Side-chain substitutions in a minibinder for an EboA domain-containing protein

The target is an EboA domain-containing protein from Bacteroidota: MQTSEEKRGSAVFSFDVNSLRSRLADVIKRHVSADTFRWLEEKASRINGGNTQDFMMAFGAAPRKTGKQPVVLSDAEKAEILRIRPNLAITHWTIDRLSRVWLLMHLDATKQDEYVRTIETMFPTAEMSEQVALYSSLPLLAYPALWRSRCAEGIRSNIADVLESIMCDNPFPAENLDEPAWNQLVLKAIFTEKPIHRIVGLDERANQQLANTLSDYAHERWAAHRAVHPMLWRCVARFINEKIFPDIRRIALSERASEREAAALACAQSAYAPARDLLEKNTELQAIVKSGMTWNDLAKKLEKNP

The starting binder has 66 residues: GFRIEELKRLVEDLERFLAVYKELFPDFDFDDESDEDDLEDPDDRELQRFMRRMRYYKREYERAKQ

Predicted starting complex, target first:
């Protein structure tokens, strides 16, 4: 039987929000001056007390108070954040983005309608950096099921930084989107050349319909004499079938090493007998798999040599 | 003919992707026939290139039907 504290915390948040807020406060404190941190604490106290005007003012003012330097984390801090909120990474955040999210985490979540209204009213007038912070907060909000439509709206943005804040290092989409919306998110990430290895849940949410769509996308690209990014095949690897296998055979014979590497990784993950046979009969593909190369290794290699 | 069936399938696939792209890029003007080389945004250039290919193959399919 769950304790009363566990039921209250679990009912509105999917994680230990108090612990995470404390860990993030420690990070912020060492990135800003003592005066700035005192200002943040003062605002956080008033926000927790129900002052939504102080929330809106402080949220807007954060960059002027904190600056915009990158957040620097120790390995221990990264591990602790990940332990409290699985699959969340803030390693690509700036201190103003982090401070905005931290302030938002002080809103009183016990009054659902007021909580949702306060946050939703921020979106229509948010400028780019404010949108980034708002979408970064999705995996940290109470009532996660209520934000699915907001996430789906965000993937329609044409602002590169906003898209990245939803698609990358953010566990919310994988945990909450239905399969059609998830598949559209992945397709847009590939189309807009986002670093898909940073998409949380990419392997776990892979599915046959996404693999079919990406195979069709590759065919359209090839018919237009355009290259297909080798990381696309990560999303196909476990779903190779008779219709998709010719695509895998094609990239296994490519003059581009990165495509042959993608073919090797995809075949190694496949249960489809012809893909297994291709791997067994091709000494280069076997060498790639035996080298221990991962999809993440390939992704980083491509970032250096596209 | 054989070519007509291949064009039909290609056009159907392109129309499916157009519907998806219209949902995902609501601010892009899919009716503007500007040259993709005149666009600054890389994503806009790719969408315009897609539209040029789609218009080309729709015309080819209509010709093949005559």
């Amino acid at each position: 039987m769950q304790t009363s504290e566990e039921k209250r915390g679990s009912a509105v948040f999917s994680f230990d929000v108090n612990s995470l807020r404390s860990r993030l406060a420690d990070v912020i404190k060492r990135h800003v001056s003592a005066d700035t941190f005192r200002w943040l604490e003062e605002k956080a106290s008033r926000i927790n007390g129900g002052n939504t005007q102080d929330f809106m003012m402080a949220f807007g003012a954060a960059p002027r108070k904190t600056g915009k330097q990158p957040v620097v984390l120790s390995d221990a801090e990264k591990a602790e954040i990940l332990r409290i909120r699985p699959n969340l990474a803030i390693t690509h955040w700036t201190i103003d983005r982090l401070s905005r999210v931290w302030l938002l985490m002080h809103l009183d979540a016990t009054k659902q309608d007021e909580y949702v209204r306060t946050i939703e009213t921020m979106f229509p007038t948010a400028e780019m950096s404010e949108q980034v912070a708002l979408y970064s907060s999705l995996p940290l909000l109470a009532y996660p099921a209520l934000w699915r439509s907001r996430c789906a709206e965000g993937i329609r943005s044409n602002i590169a930084d906003v898209l990245e804040s939803i698609m990358c290092d953010n566990p919310f989409p994988a945990e909450n989107l239905d399969e059609p919306a998830w598949n559209q998110l992945v397709l847009k990430a590939i189309f807009t050349e986002k670093p898909i290895h940073r998409i949380v849940g990419l392997d776990e949410r892979a599915n046959q319909q996404l693999a079919n769509t990406l195979s069709d996308y590759a065919h359209e690209r090839w018919a237009a004499h355009r290259a297909v990014h080798p990381m696309l095949w990560r999303c196909v690897a476990r779903f190779i079938n008779e219709k998709i296998f010719p695509d895998i055979r094609r990239i296994a014979l490519s003059e581009r090493a990165s495509e042959r590497e993608a073919a090797a990784l995809a075949c190694a993950q496949s249960a489809y007998a012809p893909a297994r046979d291709l791997l067994e009969k091709n000494t280069e593909l076997q060498a790639i798999v035996k080298s221990g190369m991962t999809w993440n290794d390939l992704a980083k290699k491509l970032e250096k040599n596209p | 003919g054989f070519r007509i069936e291949e064009l039909k399938r290609l056009v159907e696939d392109l129309e499916r992707f157009l519907a998806v792209y219209k949902e995902l890029f609501p601010d892009f003007d899919f009716d503007d026939e500007s040259d993709e080389d005149d666009l600054e945004d890389p994503d806009d250039r790719e969408l315009q290139r897609f539209m040029r290919r789609m218009r080309y193959y729709k015309r080819e399919y209509e010709r093949a039907k005559q």

Every structure and binding effect below is a model's prediction, presumably reasonable but never measured.

The first design changes aspartate 13 to isoleucine in the binder's first helix, where the aspartate makes no lasting contact with the target. Would you keep it or drop it? Keep it; predicted binding improves greatly. Ile13 rests against the target's Asp216, though binder Arg49 stops packing against target Arg226. Removing a negative charge near Asp216 probably helps, as may the added nonpolar surface. This design becomes the parent sequence.

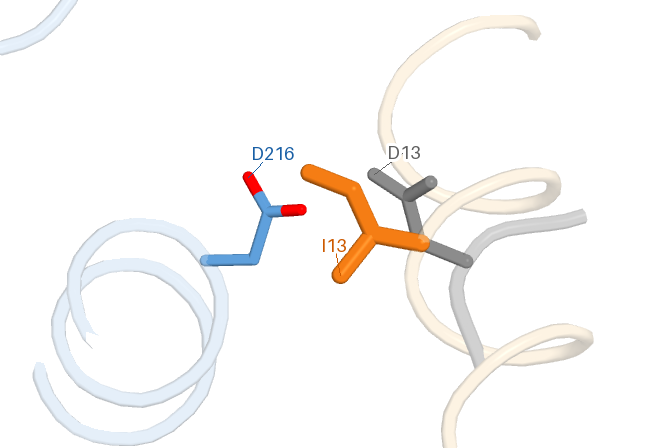
Aspartate 13 (gray) to isoleucine (orange), with the target's Asp216 in blue. Each close-up shows one of several predicted models, with close polar atoms joined by dashes; the text follows the consensus of the predictions, so the two can differ.

In the binder's loop, Phe25 lies against the target's Lys188, Phe191 and Thr192. Should you prioritize phenylalanine 25 to tryptophan when choosing binders to make? Yes; modelled binding rises. Trp25 touches the same residues, and its broader ring may cover them better, outweighing a lost hydrogen bond from binder Asp27 to target Asn158. Trp25 joins the parent sequence.

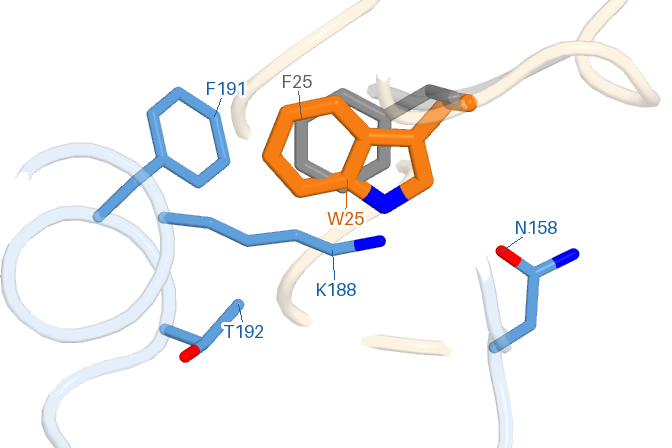
Phenylalanine 25 to tryptophan, with target Asn158, Lys188, Phe191 and Thr192.

On that same patch, can tryptophan 25 to tyrosine out-bind the parent sequence? No, it is predicted to fall far short. Tyr25 still meets target Lys188 and Phe191, but both it and binder Asp43 lose target Thr192. Since the similarly sized phenylalanine reaches Thr192, the trouble may be tyrosine's hydroxyl as well as its smaller ring. Trp25 stays.

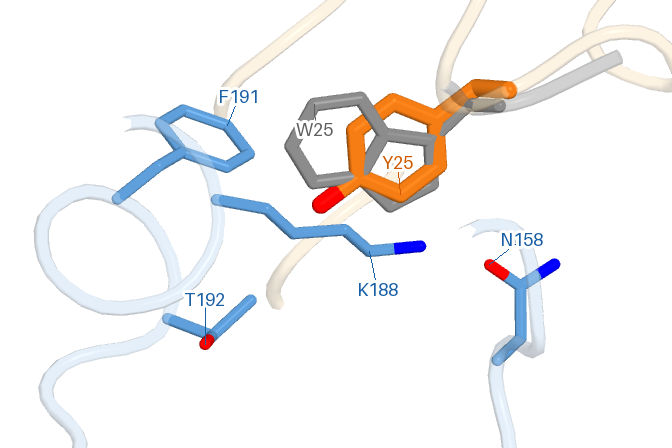
Tryptophan 25 to tyrosine, with target Asn158, Lys188, Phe191 and Thr192.

Next in the loop, Pro26 leans on the target's Arg156. Is binding worse or better with proline 26 to aspartate? Worse, in the prediction. Despite their opposite charges, Asp26 only grazes Arg156. The binder shifts, picking up contacts elsewhere but losing others, including its Leu24 backbone hydrogen bond to target Lys188. Proline's rigidity probably helps hold the loop in place.

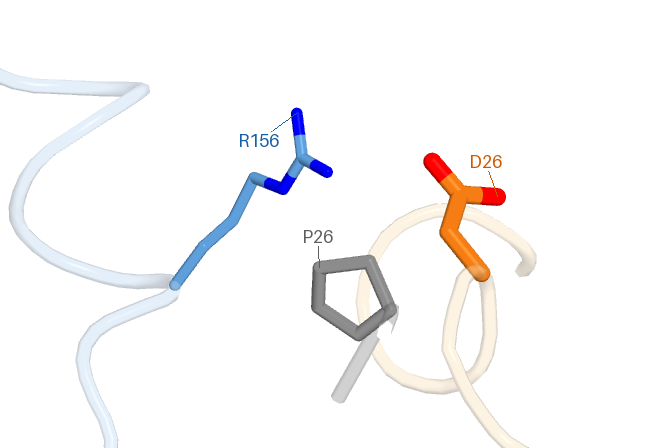
Proline 26 to aspartate, beside target Arg156.

On the binder's second helix, Phe50 sits against the target's Glu220. Would you keep or drop phenylalanine 50 to lysine? Drop it; computed binding suffers badly. The model cannot place this binder reliably, so there are no new contacts to interpret. Lysine could in principle pair with glutamate, but the ring may be needed to support both the interface and the binder's own fold.

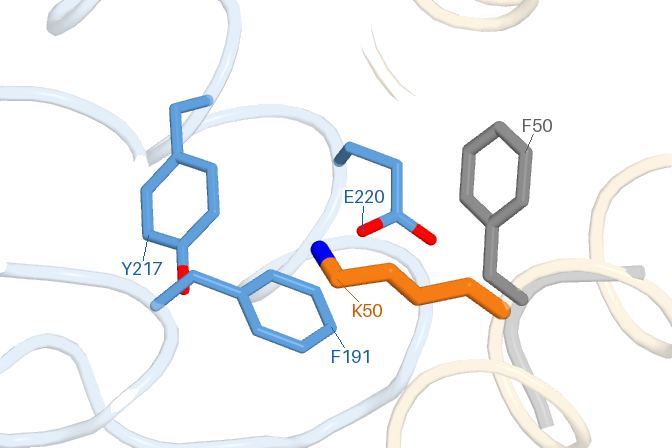
Phenylalanine 50 to lysine, overlaid on the parent's pose, with target Phe191, Tyr217 and Glu220.

Back on the first helix, Phe17 contacts the target's Leu187, Thr213, Asp216 and Tyr217. Does phenylalanine 17 to tryptophan deserve priority? Not particularly; expected binding is about the same, and the parent sequence stands. Trp17 trades target Thr213 for Glu220, while its binder neighbors Ile13 and Leu14 lose packing and Arg16 loses its salt bridge to target Asp216. The gains and losses may roughly cancel.

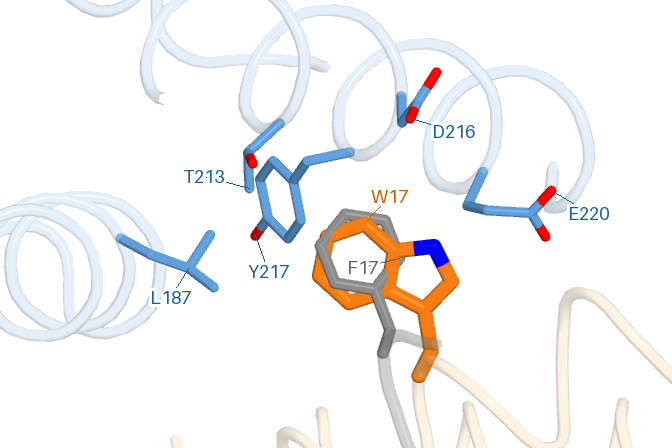
Phenylalanine 17 to tryptophan, among target Leu187, Thr213, Asp216, Tyr217 and Glu220.

One helical turn along, Tyr21 presses on the target's Phe191. Can tyrosine 21 to lysine beat the parent sequence? No, its predicted binding is far weaker. Lys21 still reaches Phe191, but the surrounding packing rearranges: binder Phe17 and Leu24 meet that ring, while binder Glu46 and Leu47 leave it. A flexible, charged side chain is probably a poor stand-in for an aromatic one on this hydrophobic patch.

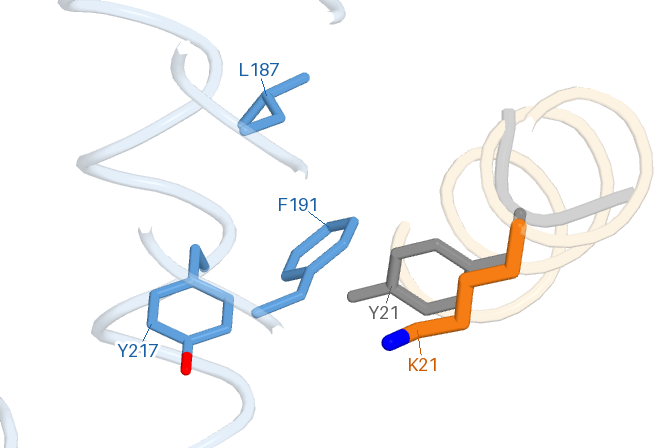
Tyrosine 21 to lysine, with target Leu187, Phe191 and Tyr217.

The binder's loop residue Asp41 only brushes the target's Asn158. Would you keep aspartate 41 to serine or drop it? Either way; modelled binding hardly shifts, and Asp41 stays. Ser41 has no consistent partner on the target, and binder Trp25 slips off target Thr192 at no evident cost. Position 41 seems peripheral.

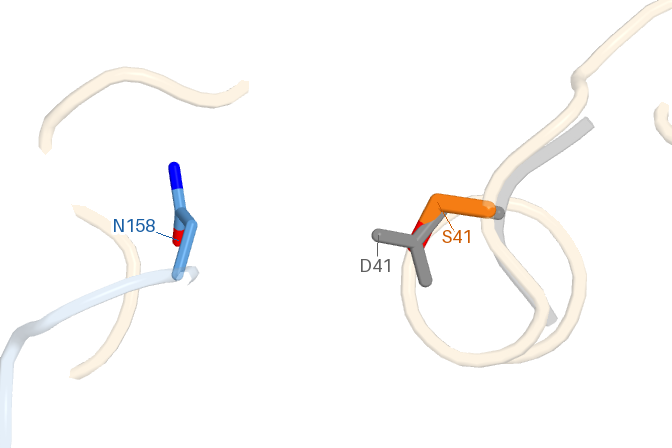
Aspartate 41 to serine, near target Asn158.

Late in the first helix, Glu23 hydrogen-bonds to the target's Gln184. Should glutamate 23 to glutamine move up your list? There is no particular reason; predicted binding is essentially unchanged. Gln23 keeps the hydrogen bond, which suggests that the negative charge adds little. The parent sequence retains Glu23.

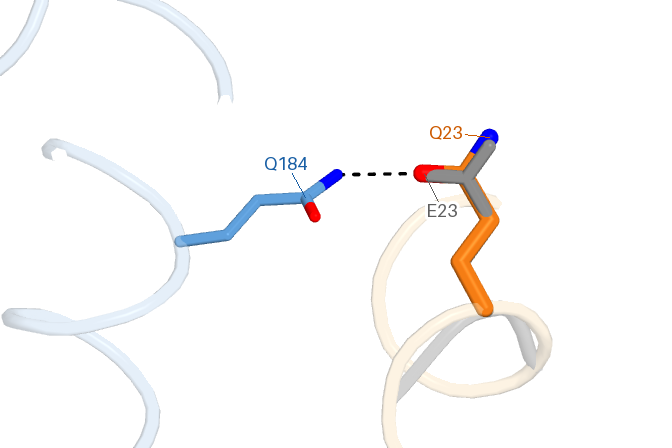
Glutamate 23 to glutamine, beside target Gln184.

The binder's Phe17 still sits among target Leu187, Thr213, Asp216 and Tyr217. Is binding worse or better with phenylalanine 17 to leucine? Much better, the model predicts. Leu17 nestles against target Asp216, Tyr217 and Glu220. Binder Val20 and Tyr21 take over the contact with target Leu187, and binder Ile13 reaches target His219, although binder Trp25 loses target Thr192. Tryptophan also reaches Glu220 without benefit, so the likelier explanation is that a compact side chain lets the whole helix settle more snugly. Leu17 enters the parent sequence.

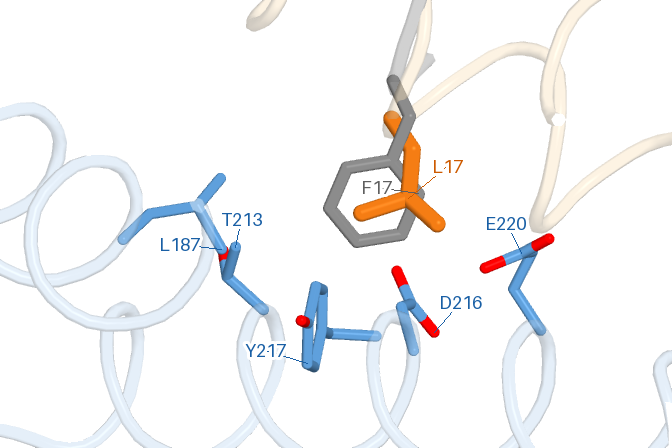
Phenylalanine 17 to leucine, among target Leu187, Thr213, Asp216, Tyr217 and Glu220.

Early in the binder's second helix, Asp43 touches the target's Thr192. Can aspartate 43 to asparagine out-bind the new parent sequence? No, the prediction is roughly a tie, so Asp43 remains. Asn43 keeps that contact and adds target Phe191. The two side chains are similar in shape, and charge appears to matter little here.

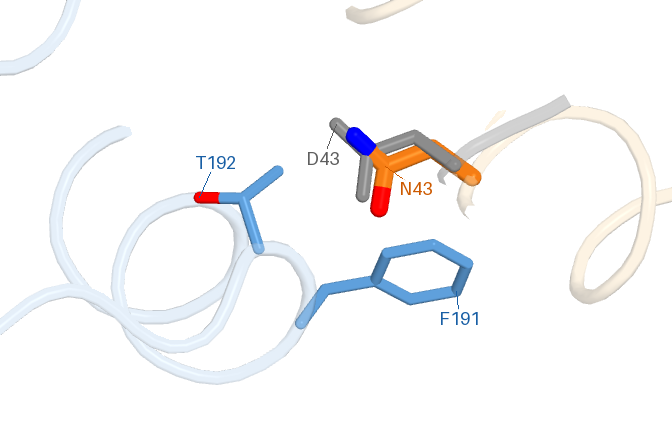
Aspartate 43 to asparagine, with target Phe191 and Thr192.

A turn further on, Glu46 lies against the target's Phe191 and forms salt bridges with its Arg221 and Arg226. Is glutamate 46 to tryptophan one to keep or drop? Drop it; expected binding suffers. Trp46 holds on to Phe191 but loses both salt bridges, and binder Val20, Tyr21 and Leu24 reshuffle their contacts. Extra bulk apparently cannot replace a negative charge facing these arginines.

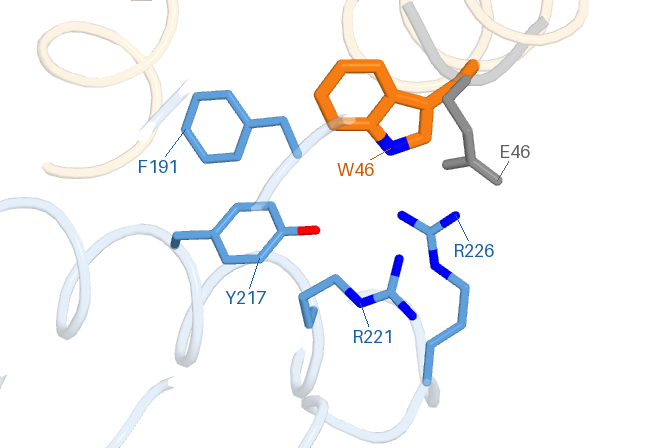
Glutamate 46 to tryptophan, with target Phe191, Tyr217, Arg221 and Arg226.

On the first helix, Ile13 now spans the target's Asp216 and His219. Should you prioritize isoleucine 13 to valine? There is little reason to; computed binding stays about level, and Ile13 is retained. The shorter Val13 keeps Asp216 but misses His219, suggesting that a nonpolar group beside Asp216 matters more than the extra reach.

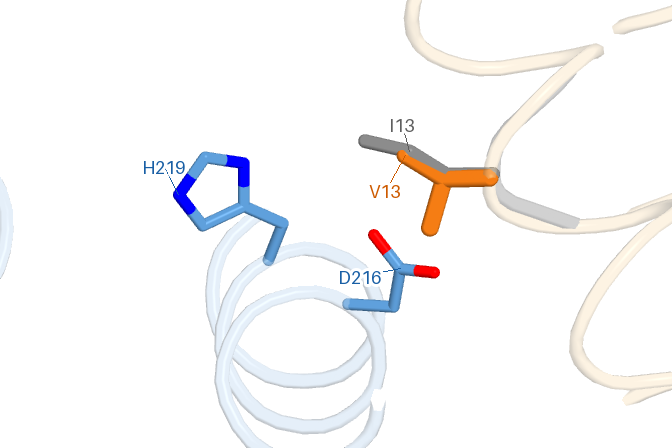
Isoleucine 13 to valine, with target Asp216 and His219.

At the end of that helix, Glu23 now has a backbone hydrogen bond to target Arg156 as well as its bond to target Gln184. Can glutamate 23 to proline outdo the parent sequence? No, predicted binding is about equal, and the substitution is not carried forward. Pro23 only skims both residues. Elsewhere, binder Arg49 gains a salt bridge to target Glu220, and binder Arg53 bonds to the backbone of target Ala223 and moves away from the like-charged target Arg226. These changes may offset the lost bonds and binder Tyr57's lost packing against Ala223.

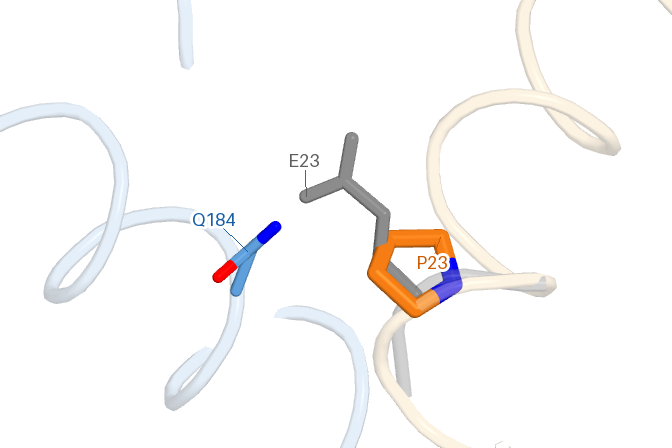
Glutamate 23 to proline, beside target Gln184.

The best design overall combines aspartate 13 to isoleucine, phenylalanine 17 to leucine and phenylalanine 25 to tryptophan. It has a confidently modelled interface and is predicted to bind far better than the start.

Its sequence is: GFRIEELKRLVEILERLLAVYKELWPDFDFDDESDEDDLEDPDDRELQRFMRRMRYYKREYERAKQ

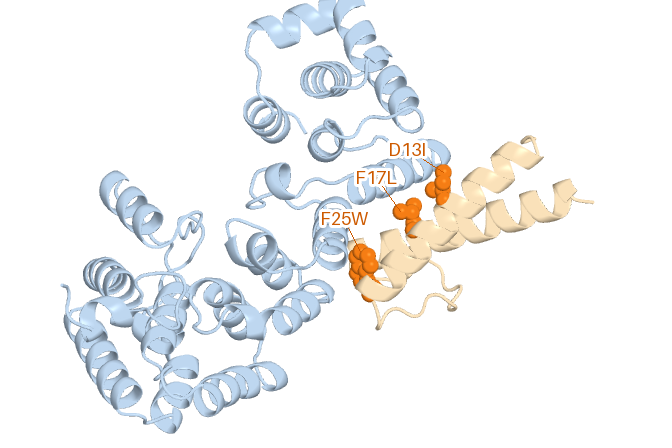
The final complex, with the target pale blue, the binder pale orange and the substituted side chains as orange spheres.

So what does this target want from a binder? Along the target helix running through Asp216, Tyr217 and Glu220, the predictions favor compact nonpolar side chains: isoleucine or valine at binder position 13, and leucine over an aromatic ring at 17. Around target Leu187, Lys188 and Phe191 they favor aromatics, with tyrosine at binder position 21 and tryptophan at 25. They also favor keeping binder Pro26 against target Arg156, binder Phe50 against target Glu220, and binder Glu46 paired with target Arg221 and Arg226.

Binder positions 23, 41 and 43 tolerate the substitutions tried. The ones to avoid, by these predictions, are lysine at 21 or 50, tyrosine at 25, aspartate at 13 or 26, and tryptophan at 46. A charged target residue does not always call for the opposite charge: the existing salt bridges at 46 look worth preserving, but at 26 and 50 the model prefers the uncharged ring.